# Shaping a minibinder against a bacterial HIT domain protein

The target is a bacterial HIT domain-containing protein: MCYDKNNTFAKILRGDIPSNTIYEDYYTLAFKDIDPCTPFHVLIVPKGDYVSLSDFSQKASDSEILGFVRAIGNIIYQFNLAEKGYRIVANSGSDANQEVLHFHLHMLAGRKLGSMCK

The starting design is a helical minibinder of 92 residues: GGGPPMSLEELKEEYEKYKDADPGAHEYFLMTVEFYQQLIKNLKKDIANEEDAEKLEFLKGELKEAKEEFEQAQKDAQATLEKIKAKVAAAQ

A model of the two together, with the target as the first chain:
Amino acid sequence: MCYDKNNTFAKILRGDIPSNTIYEDYYTLAFKDIDPCTPFHVLIVPKGDYVSLSDFSQKASDSEILGFVRAIGNIIYQFNLAEKGYRIVANSGSDANQEVLHFHLHMLAGRKLGSMCK
Amino acid sequence: GGGPPMSLEELKEEYEKYKDADPGAHEYFLMTVEFYQQLIKNLKKDIANEEDAEKLEFLKGELKEAKEEFEQAQKDAQATLEKIKAKVAAAQ
Repeated sequence: MCYDKNNTFAKILRGDIPSNTIYEDYYTLAFKDIDPCTPFHVLIVPKGDYVSLSDFSQKASDSEILGFVRAIGNIIYQFNLAEKGYRIVANSGSDANQEVLHFHLHMLAGRKLGSMCK
Repeated sequence: GGGPPMSLEELKEEYEKYKDADPGAHEYFLMTVEFYQQLIKNLKKDIANEEDAEKLEFLKGELKEAKEEFEQAQKDAQATLEKIKAKVAAAQ
């Protein structure tokens, strides 16, 4: 699957459309989901052009991978999410309802999250 | 205090004064208050537009729960604000 540079997250990353950014560093951008399903609902994206987690894992440099994982940890610390807990979700493909083909994680917190499935 | 909980606007104003002391944690609590305030607004709109009695009863129950969660979120945000204020005062 080919990366489309006109996807919504690509536009956010280059500044063509605004986002409600809560974290940014050299490797990573995180911003609030516009339609949150939990009190804390943030999207975390690498800045490189990767369509999915598997694409990211295969093509990203070691520094991009390390930087992305460190950024996730920095967000957990900055927002004090470890105490009550959080859920990280990566959706890939149609069965998981991936609508934007730029690799992203959902980070969900701020209430009881319920069962993984059902 | 036995007064009403601080509004989202009052919380934002107070937290702004202390943003350098704990920038990420205060935003988390503000996001929680904001989420439930919007949920209450949406539920009230849904109730106003619903004619089915059984669905109305369900929505009113959801609204009651959302109001309880909103009040708890306000209390949590206010309690955290007081901890930040105390920490800043102790550092002076």

The site combines a target loop, P36 to P39, with hydrophobic F40, F79 and L81 and positively charged K32. The binder meets it with its second helix. Binder F35 lies along the loop, and binder T32 and Y36 touch target P39. Binder Y28 rests against target F40, L81 and G110, and binder M31 against target K32 and F40. Binder E27 forms a salt bridge with target K32 and touches F79, while a backbone hydrogen bond joins binder A25 to target Q78.

All structures and binding effects here are inferred by computation, not observed in experiments. Each trial alters the best design so far, called the reference, and is judged against it.

## 1. What does F35M do in the second helix?

By the model, it makes the design less likely to bind. The phenylalanine ring covers target P36, C37, T38 and P39, whereas the methionine variant cannot be placed reliably. Methionine is hydrophobic too, but it may lack the flat, rigid face that suits proline rings. The starting design remains the reference.

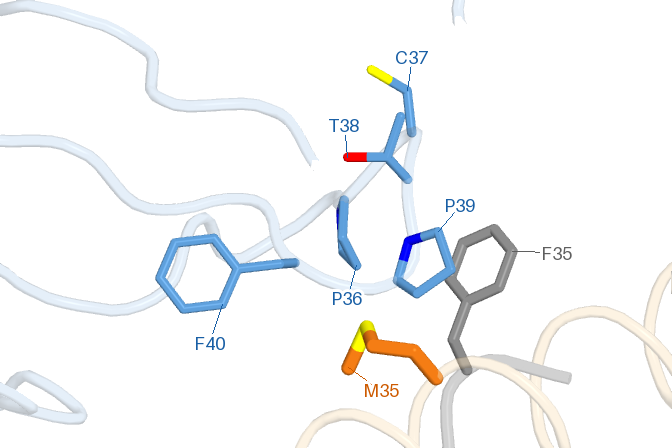
F35M beside target P36, C37, T38, P39 and F40, with the old side chain gray, the new one orange and target residues blue. The close-ups each come from a single predicted structure, whose polar contacts are dashed; a bond that most other predictions lack is treated as absent in the text.

## 2. How does F35L fare at the same position?

This variant is also predicted to be less likely to bind, and F35 stays. The ring's contacts with the target loop give way to an uncertain placement. With two aliphatic replacements falling short, hydrophobicity alone seems insufficient here.

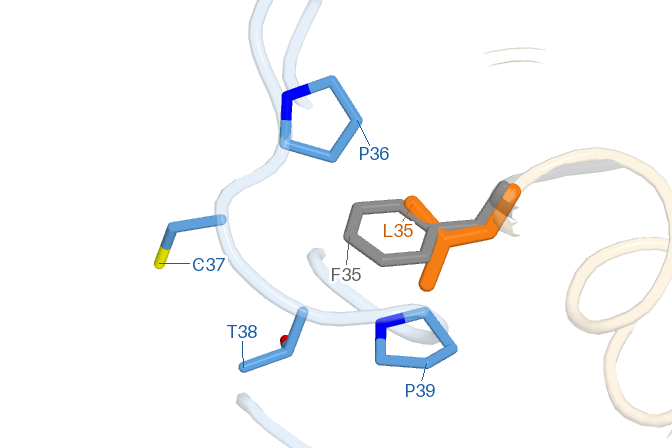
F35L laid onto the reference pose, with target P36, C37, T38 and P39.

## 3. What follows from K87A, late in the third helix?

The model finds the design far more likely to bind, and it becomes the reference. Neither lysine nor alanine holds a steady target contact here. Elsewhere, binder E69 and D76 gain salt bridges with target R111 and K84, respectively, while binder Y28 leaves target G110 and binder T32 leaves target P39. Alanine favors helices and might help the third helix settle, but the link is indirect and unproven.

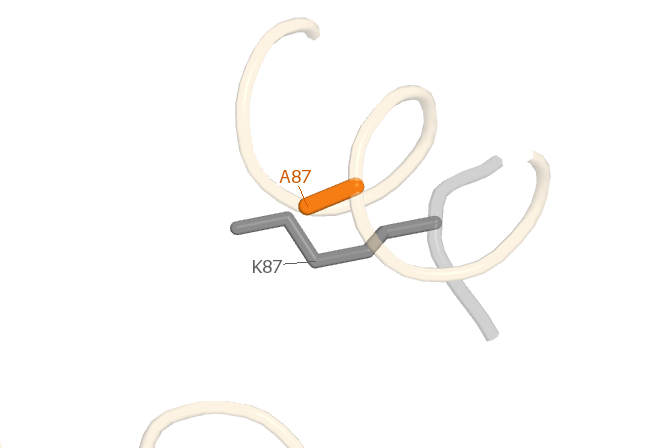
K87A, with no target residue near enough to draw.

## 4. What happens when G24K and M31L enter the second helix together?

Binding becomes far less likely in the model, so neither is kept. Where glycine only grazes target Q78 and F79, lysine rests against both and hydrogen bonds to the backbone of target I22. Leucine at 31 keeps methionine's contact with target K32 but loses F40. That loss could matter, as could the lysine's bulk or charge; the paired substitutions cannot be separated.

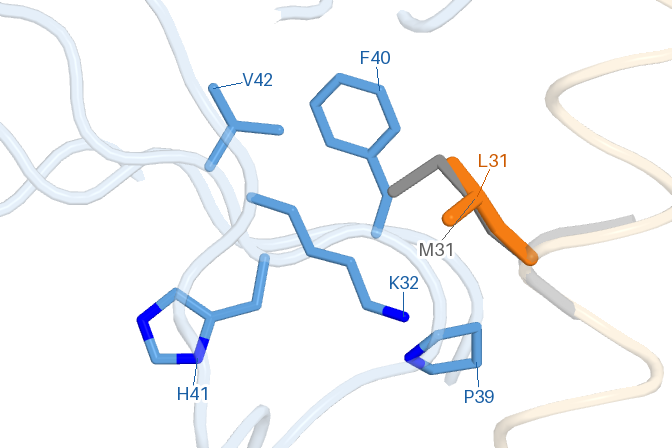
M31L with target K32, P39, F40, H41 and V42.

## 5. How does the design respond to Y18E with E27L?

It is more likely to bind, by the model, and both substitutions pass into the reference. Position 18, in the first helix, has no lasting target contact before or after. In the second helix, position 27 trades its salt bridge with target K32 for contact with I22, keeping F79, and binder T32 regains target P39. Leucine plausibly suits these hydrophobic neighbors, although Y18E may share the credit.

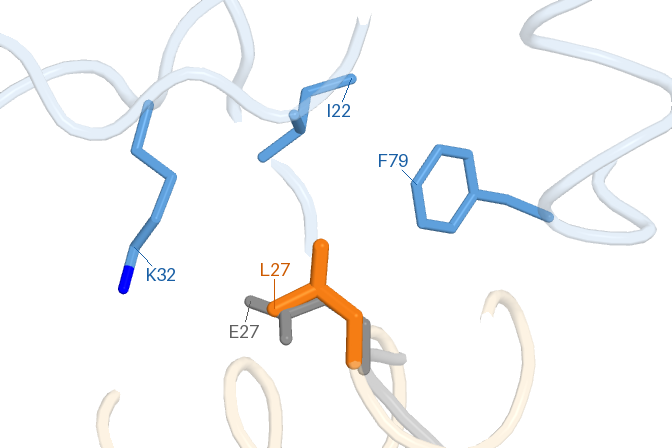
E27L with target I22, K32 and F79.

## 6. What comes of H26E in the second helix?

The variant is predicted to be far less likely to bind and is set aside. Histidine has no steady partner on the target, yet with glutamate the model finds no dependable arrangement of the complex. The contacts do not explain this result.

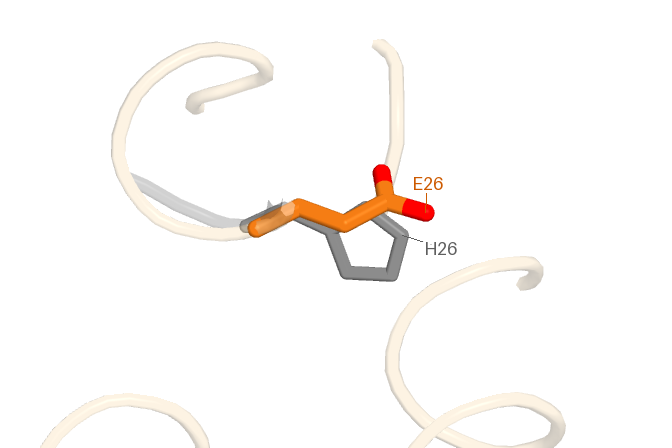
H26E, with no target residue close enough to show.

## 7. What does E69S do in the third helix?

It leaves the design far less likely to bind in the model, so E69 is retained. Glutamate pairs with target R111, while short, neutral serine makes no steady contact. Binder F35, which also touches R111 in the reference, loses that contact too. The salt bridge may therefore help hold the arginine beside the ring.

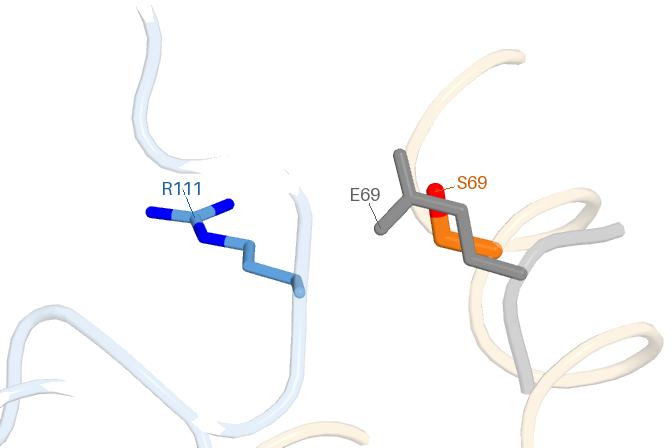
E69S with target R111.

## 8. Where does E34G, in the second helix, leave the design?

It is less likely to bind, by the model, and the reference stands. In the reference, E34 forms a salt bridge with target K32, the lysine that binder E27 engages in the starting design. Glycine offers no replacement contact, and its flexibility may also loosen the helix.

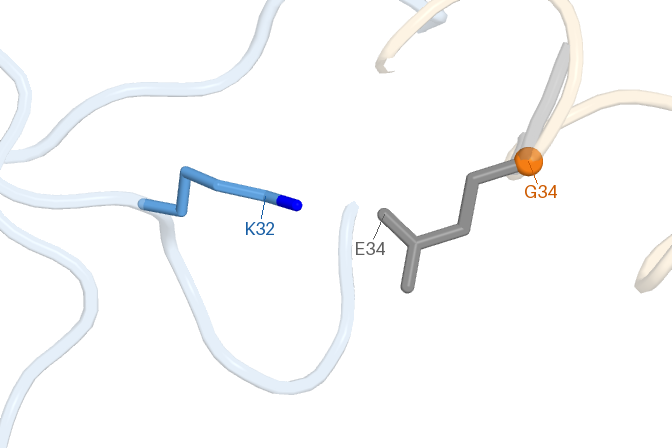
E34G with target K32.

## 9. What if G24K is combined with F35R?

The model rates this second-helix pair far less likely to bind, and it is dropped. In the reference, G24 brushes target Q78 and F79, and F35 contacts the target loop and R111. The variant has no trustworthy placement. Arginine near target R111 could be repelled, but this trial cannot assign blame to either substitution.

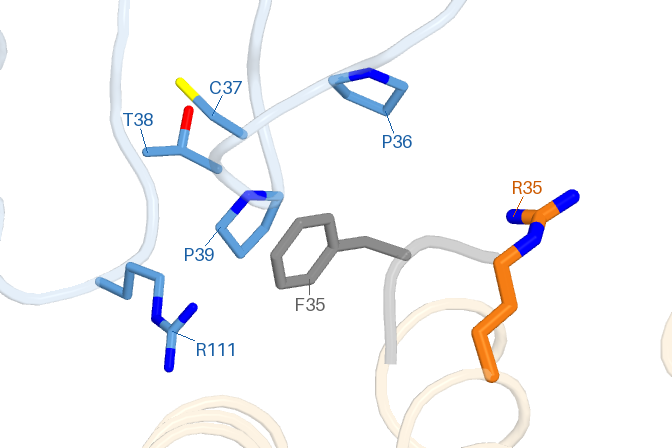
F35R laid onto the reference pose, with target P36, C37, T38, P39 and R111.

## 10. How does E34I compare with the reference?

Predicted binding is less likely, so glutamate stays. Isoleucine only skims target K32 where glutamate forms a salt bridge, and binder T32 loses target P39. Since glycine and isoleucine both fall short, the negative charge is probably what counts.

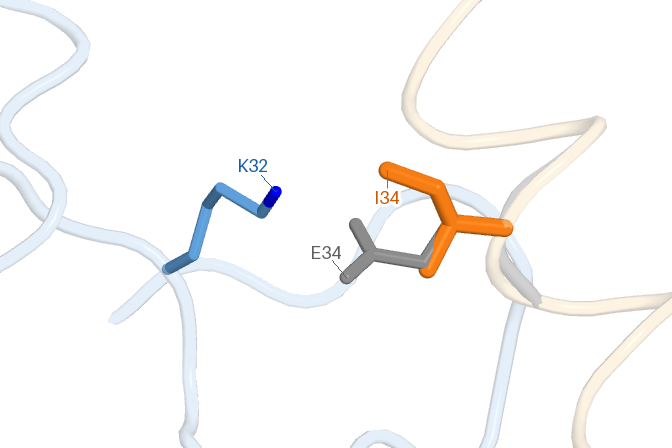
E34I with target K32.

## 11. What is the effect of Y28I in the second helix?

The design comes out less likely to bind in the model, and Y28 is kept. Tyrosine lies against target F40 and L81; isoleucine keeps F40 but touches F79 in place of L81. A compact, branched side chain may fill this hydrophobic patch less well than a broad ring.

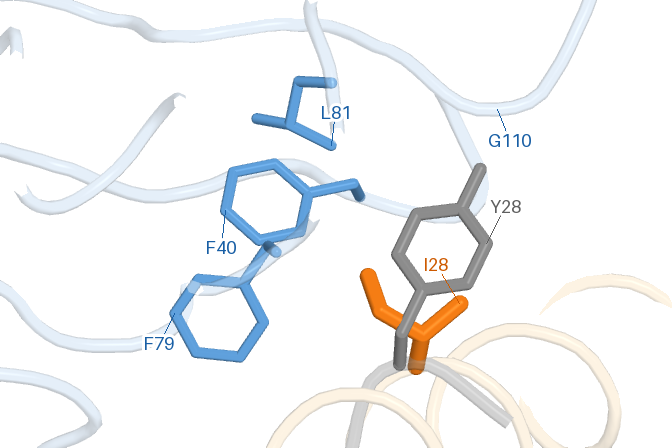
Y28I with target F40, F79, L81 and G110.

## 12. And what of Y28S?

By the model, this variant is far less likely to bind, and it is discarded. Serine holds neither of tyrosine's contacts with target F40 and L81, the binder shifts, and binder F35 loses target R111. Set beside isoleucine's milder penalty, this suggests that hydrophobic bulk at 28 helps seat the helix.

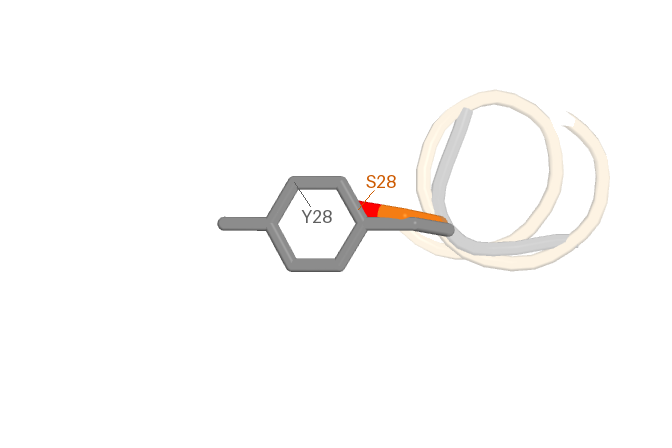
Y28S with the old binder laid onto the new pose, and no target residue near enough to draw.

## 13. What does F35R do on its own?

It makes binding far less likely in the model, and the reference is unchanged. In place of the ring's contacts with target P36 to P39 and R111, there is no reliable docking at all. F35R thus needs no help from G24K to cause a large loss, perhaps because it both removes the ring and brings like charges together.

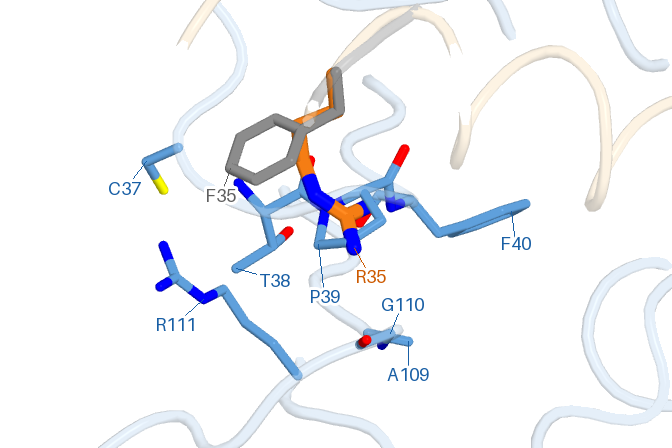
F35R laid onto the reference pose, with target C37, T38, P39, F40, A109, G110 and R111.

## 14. How does G24A fare in the second helix?

The model finds it about as likely to bind as the reference, which keeps glycine. Alanine's methyl group turns a glancing touch on target Q78 and F79 into firmer contact. There appears to be room for a small side chain, but little reward for adding one.

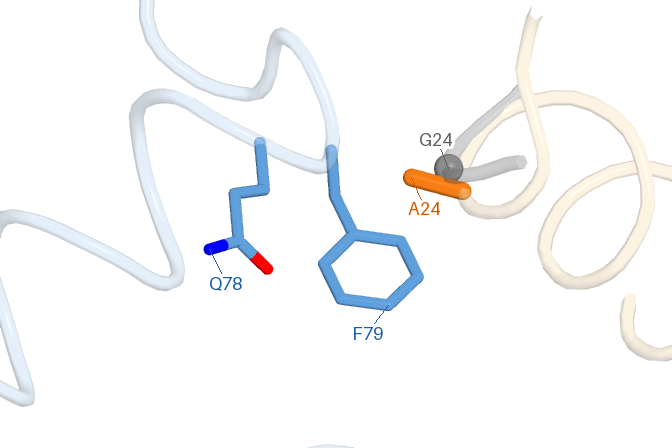
G24A with target Q78 and F79.

## 15. What follows from L27A?

The design is predicted to be less likely to bind, so leucine remains. Leucine reaches target I22 and F79, whereas alanine scarcely meets F79. Binder M31 gains contact with target F79 without making up the difference. This single substitution supports the idea that position 27 benefits from hydrophobic reach.

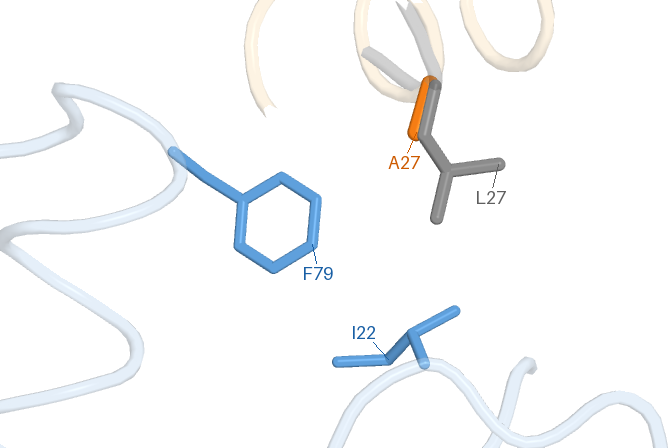
L27A with target I22 and F79.

## 16. What happens with E34Y?

Binding is far less likely, by the model, and E34 stays. Tyrosine removes the charge that pairs with target K32, and the complex can no longer be placed with confidence. The penalty exceeds that of glycine or isoleucine, so the large ring may add crowding to the loss of the salt bridge.

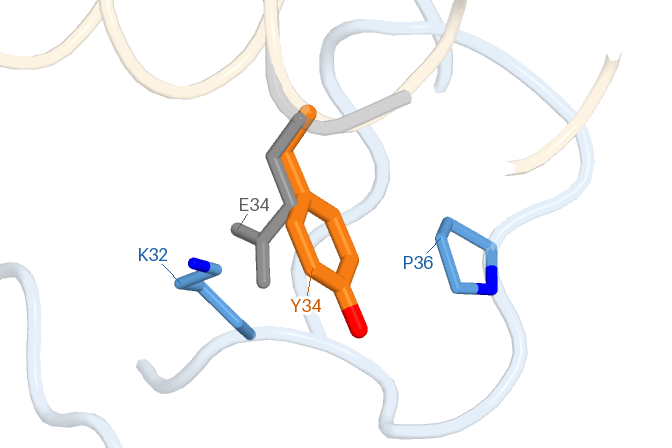
E34Y laid onto the reference pose, with target K32 and P36.

## 17. What comes of D76Y in the third helix?

The predicted likelihood of binding is about the same, and D76 is retained. Aspartate's salt bridge with target K84 gives way to tyrosine resting against target E83 and K84 and hydrogen bonding to E83. Binder K83 also gains a salt bridge with target E83, while binder T32 loses target P39. These gains and losses seem to balance.

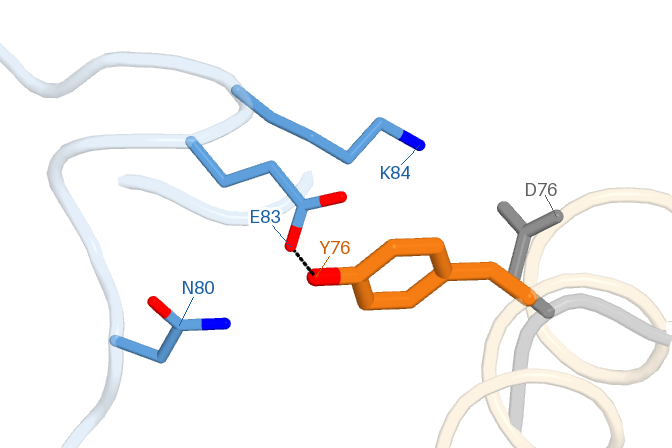
D76Y with target N80, E83 and K84.

## 18. How do F35W and E69I act together?

The model judges the pair far less likely to bind, and neither is carried forward. In the reference, both positions meet target R111, and F35 also covers the loop; the variant has no dependable placement. Tryptophan may be too large, and isoleucine cannot form a salt bridge, but their separate effects are unknown.

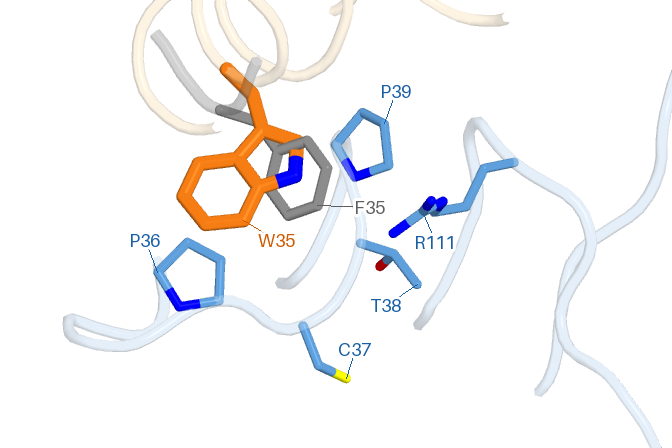
F35W laid onto the reference pose, with target P36, C37, T38, P39 and R111.

## 19. What does F58E do in the third helix?

It makes the design more likely to bind, by the model, and joins the reference. Neither phenylalanine nor glutamate keeps steady contact with the target, so the contacts offer no explanation. An effect on the binder's own fold or surface charge is possible.

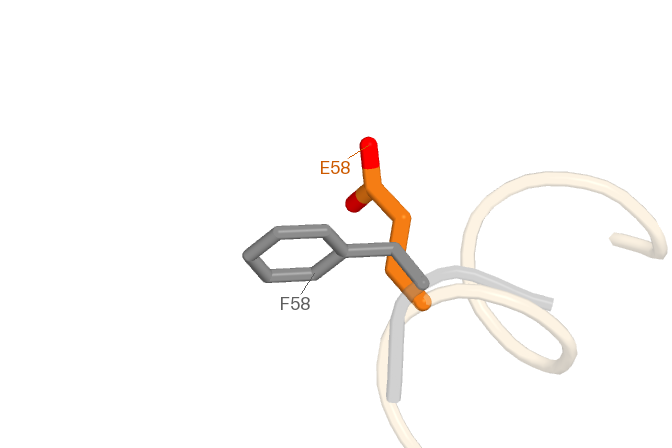
F58E, with no target residue near enough to draw.

## The resulting design

The best design carries Y18E, E27L, F58E and K87A. By the model, it is far more likely to bind than the starting design, and its interface is predicted with confidence.

Its sequence is: GGGPPMSLEELKEEYEKEKDADPGAHLYFLMTVEFYQQLIKNLKKDIANEEDAEKLEELKGELKEAKEEFEQAQKDAQATLEKIKAAVAAAQ

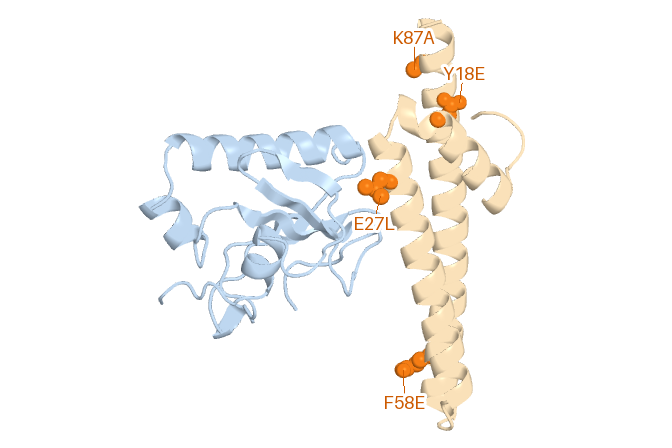
The whole final complex, with the target pale blue, the binder pale orange and side chains that differ from the start as orange spheres.

## What does this target want from a binder?

The predictions favor a hydrophobic face on the binder's second helix. They prefer phenylalanine at 35 against the target's P36 to P39 loop and R111, tyrosine at 28 against target F40, F79 and L81, and leucine at 27 against target I22 and F79. Binder M31, T32 and Y36 complete this face, though none is tested alone.

They also favor acidic partners for the target's basic residues, particularly binder E34 for target K32 and binder E69 for target R111. Binder position 76 accepts aspartate or tyrosine, and 24 accepts glycine or alanine. Positions without steady target contact matter too: the model prefers alanine at 87 and glutamate at 58, but disfavors glutamate at 26.

At the interface, the predictions advise against aliphatic or positively charged replacements for the ring at 35, smaller side chains at 27 or 28, and removing the negative charge at 34 or 69.